The target was the tRNA threonylcarbamoyladenosine biosynthesis protein TsaE from the Bacteroidota/Chlorobiota group.

Target sequence: MTTKKIFHSHSEEETISIAHNFCNDLSIGDIVALVGELGSGKTLFIRGVCSYFKVDELVTSPTFTIMNQYTGYYKDNEFNIIHIDLYRIKNLQELIDLGFIEILSAPNSIIFIEWAEKAESLIPKPHYRIEFQNVEGDENQRIIIIEQIV

Starting nanobody (numbered sequentially, not by an antibody scheme): QVQLVESGGGLVQAGGSLRLSCAASGRTSSLLLMGWFRQAPGKEREFVAAIILIIGKTYYADSVKGRFTISRDNAKNTVYLQMNSLKPEDTAVYYCAAVYIIIWDIADPENYDYWGQGTQVTVSS

Here is the predicted structure of the unmutated complex.
């Protein structure tokens, strides 16, 4: 099934709720590419994912760094949530030299990539793509578009 | 908090070998990057080697590539530096460093949050 799902969020709480429902579709090994402007809700969505998986660490955007790792819990099993932010990437070779390709197949992990459009050619298929759009005239509303790229 | 304890330093003749260990304790489950730096008298602290713990990918300074090997034992929260073909120029205090995040310049000591107290390596001619 290759459906595009479109959600309208009117609050931070609603964005977190959308993230919680999305987590029902996730499995170890999944890659989630997040795209959208600064402040569009990408990191808040990831906080929602982290709360669903009972992450205890403070979840912040790694905008000035490349990567954070958190420990998630599901049905008494630990796994890694790898949170990558490509905002500051200057070229793909620099990213490859840091082991980005290897990280995408890290064991026992689910991977979330902010600003993923900067490295789209390096992200294997299938993966999820989540697009965040601001709504002109309503700073609290977001459009969240979720699809599988196959 | 993470505590790092180095061991394995000492005096060795040129051409010899030493193996350094760095044991991490405290909150270690989310540590992402560990590495080794060294500082000779009168010089700045310089990058030697690093490893991304979850995937085992390694990085080396050009001056040690081919002679030094960094490795990990994640079950023991320990990182090793095997130093072969040692030269007098390798004489320094060797520091273990760790961080929970990866930033773009893994060779910059300012990007590591946790440090050991260091272990002396002396290579005689």
């Amino acid at each position: 099934m290759t459906t595009k799902k479109i959600f309208h969020s009117h609050s931070e709480e609603e964005t977190i709720s959308i993230a919680h429902n999305f987590c029902n579709d996730l499995s170890i090994g999944d890659i989630v590419a997040l795209v959208g402007e600064l402040g569009s809700g990408k990191t808040l969505f990831i906080r929602g994912v982290c709360s669903y998986f009972k992450v205890d660490e403070l979840v912040t955007s790694p905008t000035f760094t490349i990567m954070n790792q958190y420990t998630g819990y599901y049905k008494d099993n630990e796994f890694n949530i790898i949170h990558i932010d490509l905002y500051r990437i200057k070229n793909l070779q620099e990213l490859i030299d840091l082991g980005f390709i290897e990280i995408l197949s890290a064991p026992n992990s689910i991977i979330f990539i902010e600003w993923a459009e900067k490295a789209e050619s390096l992200i294997p298929k299938p993966h999820y793509r989540i697009e965040f759009q601001n709504v002109e005239g309503d700073e609290n509303q977001r459009i969240i578009i979720i699809e599988q790229i196959v | 908090q993470v505590q790092l304890v180095e061991s394995g330093g000492g005096l060795v003749q040129a051409g010899g070998s030493l193996r350094l260990s760095c044991a991490a304790s405290g909150r270690t489950s989310s540590l992402l990057l560990m590495g080794w730096f060294r500082q000779a008298p009168g010089k700045e602290r310089e990058f030697v080697a690093a490893i991304i713990l979850i995937i085992g990918k390694t990085y080396y300074a050009d001056s040690v590539k081919g002679r030094f090997t960094i490795s990990r034992d994640n079950a023991k929260n320990t990182v090793y530096l095997q130093m072969n073909s040692l030269k007098p120029e390798d004489t320094a205090v060797y520091y273990c460093a760790a961080v929970y995040i990866i930033i773009w310049d893994i060779a910059d000591p300012e990007n590591y949050d946790y440090w050991g107290q260091g272990t002396q390596v002396t290579v005689s001619s």

Every structure and binding outcome described here was computed, not measured.

## Design 1: S29A

S29, in the nanobody's CDR1, lay at the edge of the interface and only grazed target Q69 and T71. Replacing it with alanine was predicted to leave binding about the same. A29 brushed the same residues. The serine hydroxyl had no steady hydrogen bond to the target in this model, so removing it probably cost little. The starting design remained the template, the best design so far and the basis for the next mutation.

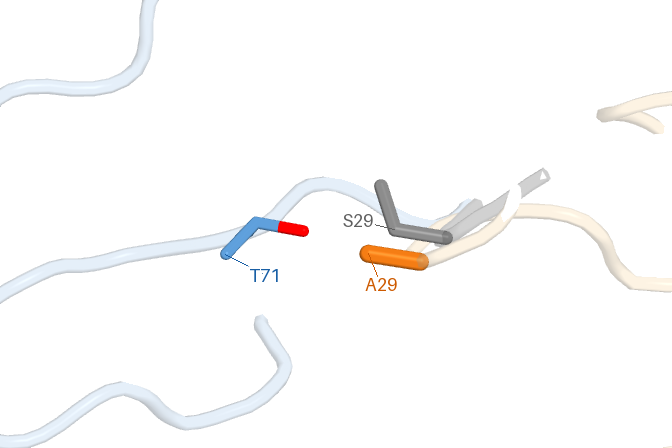
S29A beside target T71, with the old side chain in gray, the new one in orange and target residues in blue. In every panel, a dashed line is a polar contact in that particular model; the text follows the consensus of the predictions, so the two can differ.

## Design 2: L32M and I103N

Nanobody L32, in CDR1, had rested against target M67 and Q69, while nanobody I103, in CDR3, had leaned on target T65. Together, the mutations were predicted to boost binding, and this design became the template.

M32 kept the contact with target Q69, and N103 sat loosely near target F64, I66 and L98. Elsewhere, the backbone of nanobody S29 gained a hydrogen bond to target Q69. Flexible methionine may have let CDR1 settle better against the target strand, and asparagine may have suited a partly exposed position, but the gain could not be assigned to either mutation alone.

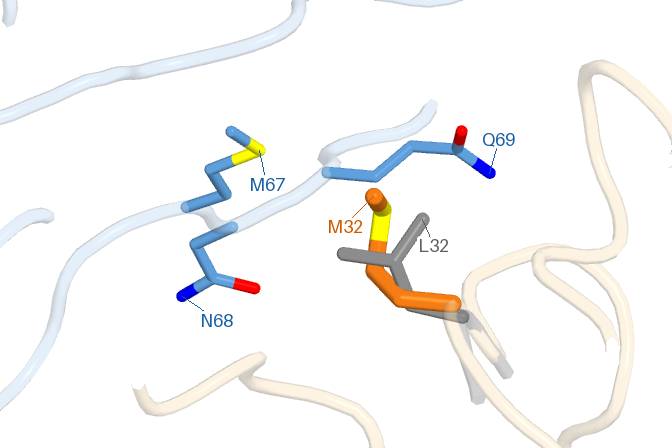
L32M with target M67, N68 and Q69.

## Design 3: L31N and Y59F

In CDR1, L31 had made only glancing contact with target Q69. In CDR2, Y59 had formed a hydrogen bond to the backbone of target L98. The pair of mutations was predicted to diminish binding sharply, so design 2 stayed the template.

N31 pressed against target Q69, and F59 lay against target L98 without the hydroxyl needed for the hydrogen bond. CDR1 also lost several contacts: the bond from the S29 backbone to target Q69, the bond from S30 to target T71, and the packing of M32 against target Q69. The missing hydroxyl, a disturbed CDR1 or both could have been responsible.

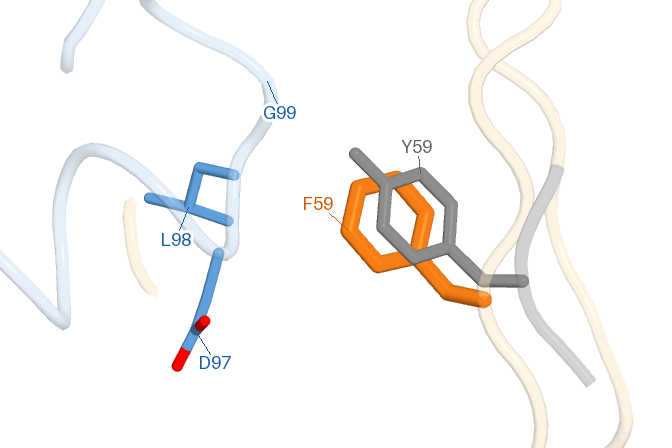
Y59F with target D97, L98 and G99.

## Design 4: I102L

Nanobody I102, in CDR3, had paired its backbone with that of target I66 and M67, while its side chain nestled against target M67 and L98. With leucine there, predicted binding was essentially unchanged, and the mutation was not kept.

L102 preserved all these interactions, as seemed reasonable for a hydrophobic residue of the same size. CDR1 rearranged its contacts: R27 reached target E57, M32 met target M67, and the backbone hydrogen bond to target Q69 passed from S29 to L31. These shifts brought no evident net benefit.

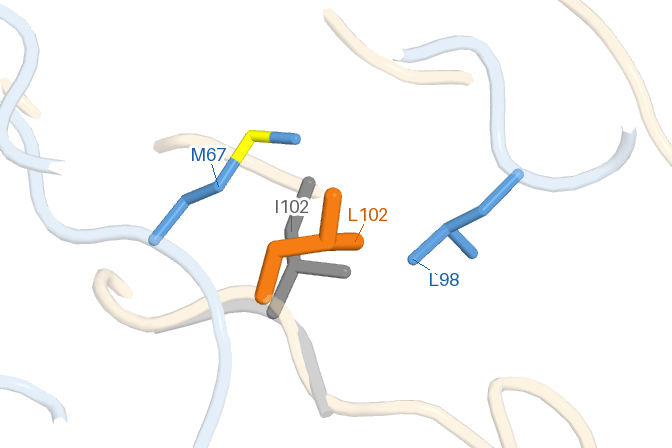
I102L with target M67 and L98.

## Design 5: W104Y

The large ring of W104, in CDR3, had lain against target I66, I89, E94 and L98. Tyrosine was predicted neither to boost nor to diminish binding appreciably, and the template kept its tryptophan.

Y104 still touched target I66, I89 and E94. It lost target L98, but reached target R88 and formed hydrogen bonds to the backbone of R88 and I89. The new polar interactions may have offset the smaller ring's reduced hydrophobic coverage.

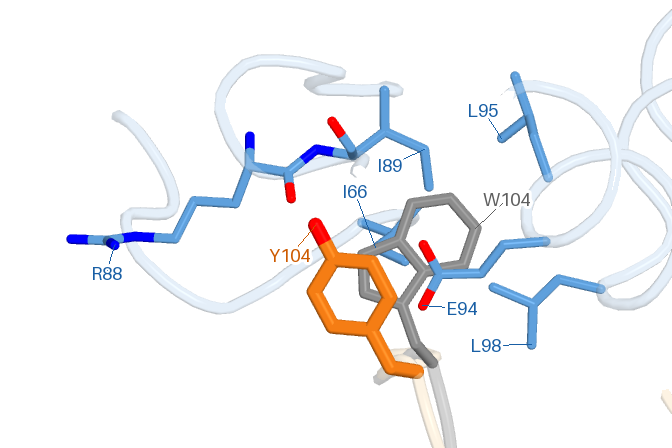
W104Y among target I66, R88, I89, E94, L95 and L98.

## Design 6: I101S

Nanobody I101, in CDR3, had sat against two polar target residues, T65 and N68. The change to serine was predicted to boost binding, and this design took over as the template.

S101 stayed in contact with target T65 and formed a hydrogen bond to target N68. In CDR1, S30 gained a hydrogen bond to the backbone of target Q69, and M32 came against target M67. A small hydroxyl-bearing side chain probably matched these polar surroundings better than a branched hydrocarbon did, and may have let both loops approach the target strand more closely.

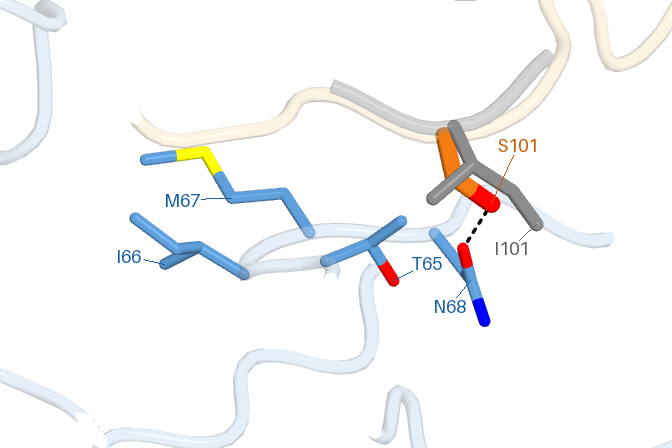
I101S with target T65, I66, M67 and N68.

## Design 7: M32L and S101L

In the new template, M32 had stretched along target M67, N68 and Q69, and S101 had touched target T65 and bonded to N68. Leucine at both positions was predicted to diminish binding greatly, and neither mutation was carried forward.

L32 reached only target M67 and Q69. L101 contacted target T65 and N68, but its side chain could not form a hydrogen bond. The bonds from nanobody S29 and S30 to target Q69 disappeared, as did one that nanobody N103 had made to the backbone of target F64. Bulk at position 101 may have held the loops away from the strand, although the mutation at 32 could also have contributed.

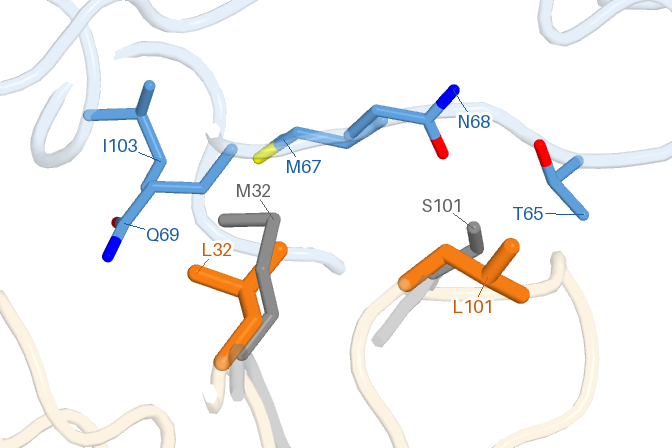
M32L and S101L with target T65, M67, N68, Q69 and I103.

## Design 8: I52T

Nanobody I52, in CDR2, had been in only light contact with target L98 and I103. Threonine at this position was predicted to diminish binding, leaving design 6 as the template.

T52 made no consistent contact with the target. Though the isoleucine contacts had looked minor, a smaller, more polar side chain probably left this hydrophobic patch less well covered. Isoleucine may also have helped support the shape of CDR2.

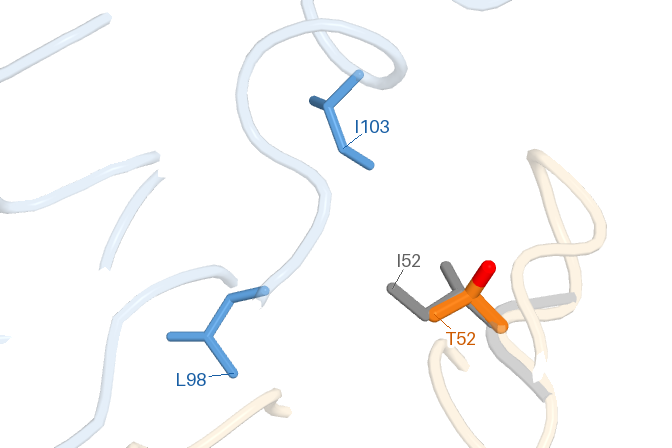
I52T near target L98 and I103.

## Design 9: S29Y and I54H

By this point, nanobody S29 had hydrogen bonds to target T71 and, through its backbone, to Q69. I54, in CDR2, had rested on target N80 and A106. The predicted effect of mutating both was to diminish binding severely, and the template did not change.

Y29 lay against target T71, E78 and F79 and bonded to the backbone of E78, while H54 contacted target Q69 instead of N80 and A106. The interface lost the hydrogen bonds from S30 to the backbone of target Q69 and from S101 to target N68, along with the contact between M32 and target N68. One or both rings may have shifted the nanobody out of register with the strand, a cost that the new contacts did not repay.

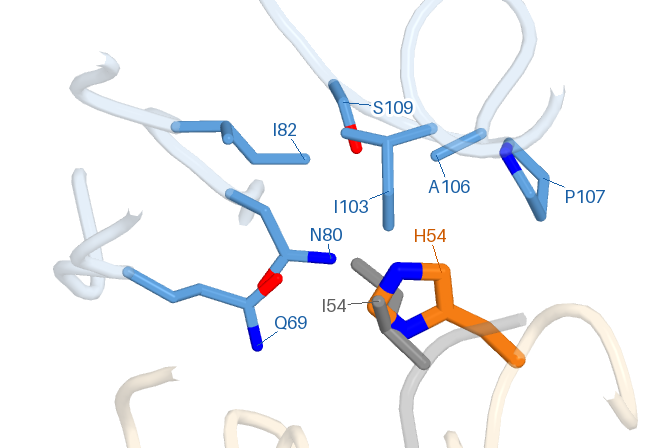
I54H with target Q69, N80, I82, I103, A106, P107 and S109.

## Design 10: M32L and S101N

These mutations again replaced M32, which had lined target M67, N68 and Q69, and S101, which had touched target T65 and bonded to N68. The combination was predicted to diminish binding and was set aside.

L32 kept the contacts that methionine had made. N101 still touched target T65 but, despite being polar, did not bond to N68. The loss was milder than in design 7, which differed only in having leucine at 101. This suggested that polarity helped at that position, and that serine's short reach might matter too, though M32L was never tested alone.

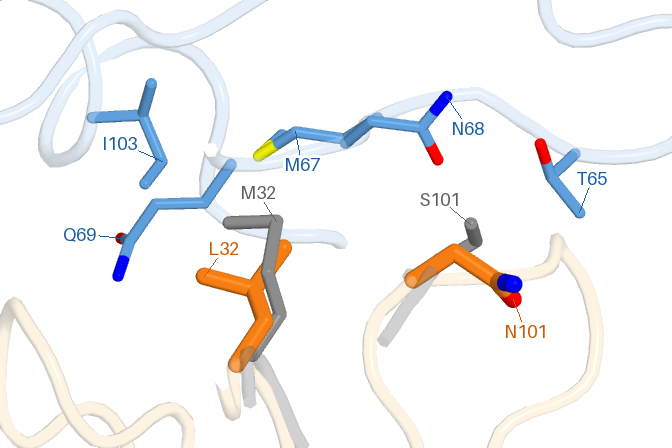
M32L and S101N with target T65, M67, N68, Q69 and I103.

## Design 11: N103T

In the template, nanobody N103 had formed a hydrogen bond to the backbone of target F64. Threonine made no clear difference to predicted binding, so asparagine stayed.

T103 lost that bond and merely skimmed target F64, T65, I66 and L98, while nanobody Y59 gained a hydrogen bond to the backbone of target D97. Either the asparagine's bond contributed little or the new one compensated for it.

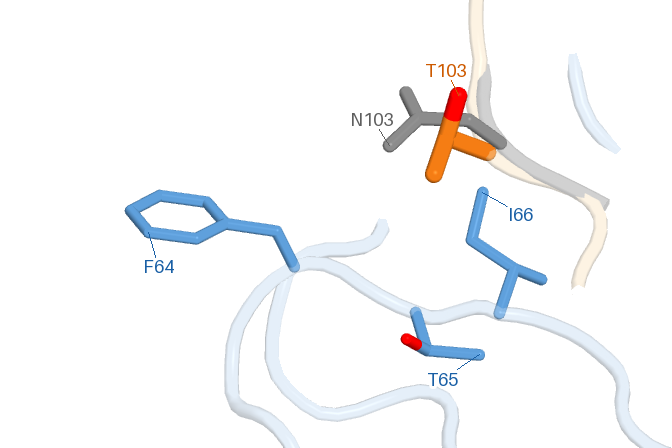
N103T with target F64, T65 and I66.

## Design 12: I52F

Nanobody I52, which had only brushed target L98 and I103, was this time replaced with phenylalanine. Binding was predicted to hold steady, and the template was retained.

F52 made fuller contact, settling against target M67 and I103. Taken with I52T, this suggested that the position needed a hydrophobic side chain of reasonable size and had room for a ring. The contacts did not explain why closer packing brought no gain.

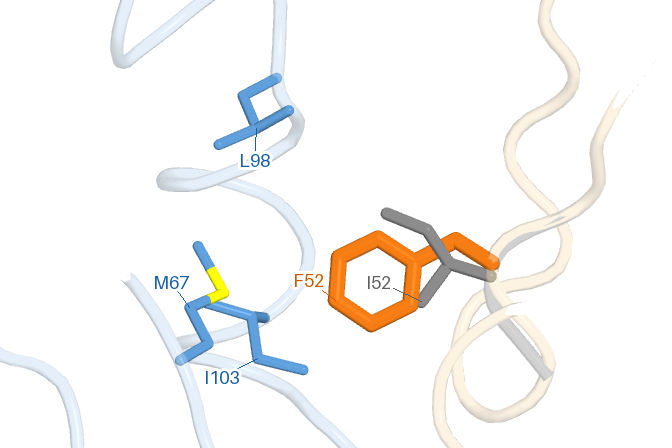
I52F with target M67, L98 and I103.

## Design 13: I54D and I102W

Nanobody I54 had contacted target N80 and A106. Nanobody I102 had paired with the backbone of target I66 and M67 and tucked its side chain against M67 and L98. This double mutation was predicted to diminish binding drastically and was discarded.

The variant could not be placed on the target reliably, so its contacts were unknown. Aspartate would have put a charge where a hydrophobic side chain had sat, and tryptophan may have been too large to allow the backbone pairing. Either explanation was plausible, and this design could not separate them.

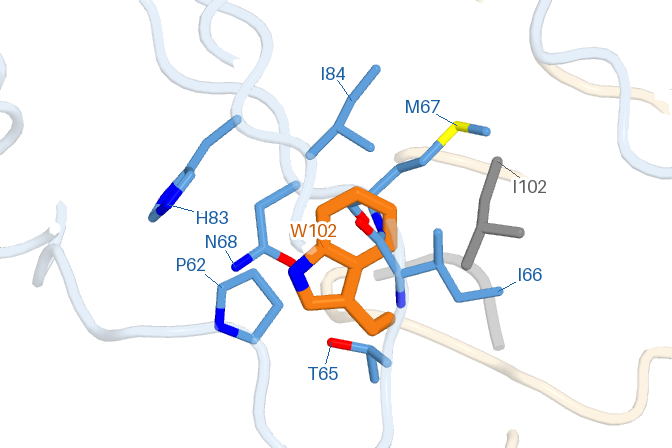
I102W, with the variant laid onto the template's pose, beside target P62, T65, I66, M67, N68, H83 and I84.

## Design 14: I55N

I55, in CDR2, had covered target E102, I103 and A106, at and just beyond a helix. On its own, the change to asparagine was predicted to diminish binding by a wide margin, and it was not adopted.

N55 retained only the contact with target E102. Nanobody K57 lost contact with target L98, M32 lost target N68, and S30 lost its bond to the backbone of target Q69. A polar amide was probably a poor partner for the nonpolar I103 and A106 of the target, and losing this anchor appeared to loosen CDR1 as well as CDR2.

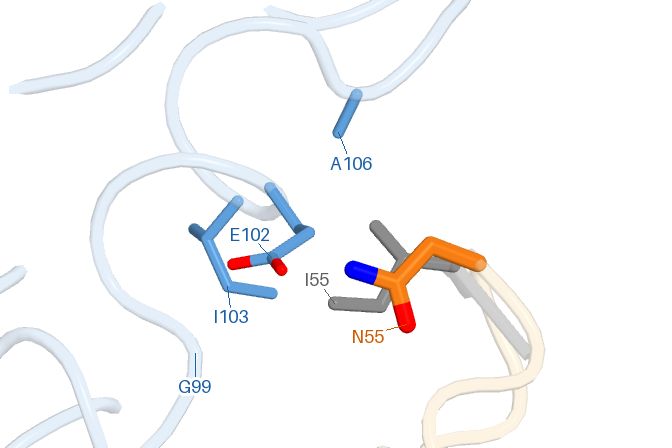
I55N with target G99, E102, I103 and A106.

## Design 15: W104F

In the template, nanobody W104 had contacted target I66, R88, I89, E94, L95 and L98, with a hydrogen bond to the backbone of R88. Phenylalanine left predicted binding much as it was and did not displace tryptophan.

F104 held on to target I66, I89, E94 and L98, but gave up R88, L95 and the hydrogen bond. Nanobody Y59 again picked up a bond to the backbone of target D97. Since tyrosine had also been tolerated, an aromatic ring against this largely hydrophobic patch probably mattered more than any particular hydrogen bond.

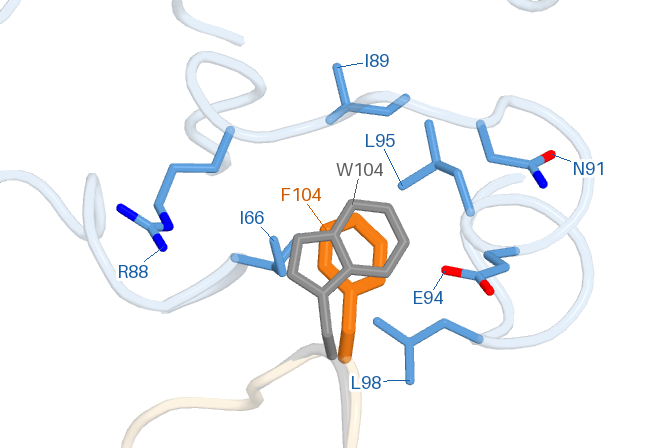
W104F among target I66, R88, I89, N91, E94, L95 and L98.

## The best design and what the target favored

Design 6, carrying L32M, I101S and I103N, was the best overall. It was predicted to boost binding greatly over the starting nanobody, although its modelled interface was only moderately confident.

Final sequence: QVQLVESGGGLVQAGGSLRLSCAASGRTSSLMLMGWFRQAPGKEREFVAAIILIIGKTYYADSVKGRFTISRDNAKNTVYLQMNSLKPEDTAVYYCAAVYSINWDIADPENYDYWGQGTQVTVSS

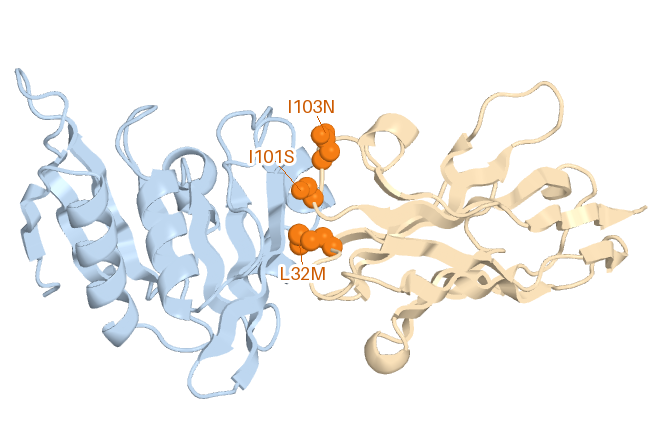
The whole final complex, with the target in pale blue, the nanobody in pale orange and the side chains that differ from the start as orange spheres.

The predictions favored a binder that lay closely along target residues 64 to 71. In CDR3, this meant backbone pairing with target I66 and M67 from isoleucine or leucine at 102, and a small polar serine at 101 to bond with target N68. Asparagine and threonine served equally at nanobody position 103. In CDR1, S29 and S30 supplied hydrogen bonds to target E57, Q69 and T71, and M32 lined the strand, though its individual benefit was not established.

Beside that strand, the predictions favored hydrophobic cover: an aromatic ring at nanobody position 104 against target I66, I89 and L98, isoleucine at 55 against target I103 and A106, and isoleucine or phenylalanine at 52. The best design also kept I54 against target N80 and A106, the salt bridge from K57 to target E102, and the hydrogen bond from Y59 to the backbone of target L98.

The clearest things to avoid were the polar replacements tried at nanobody positions 52 and 55, and a bulky hydrophobic residue at 101. Large rings at 29 or 102, histidine or aspartate at 54, asparagine at 31 and loss of the Y59 hydroxyl also called for caution, although each was predicted to diminish binding only as part of a pair.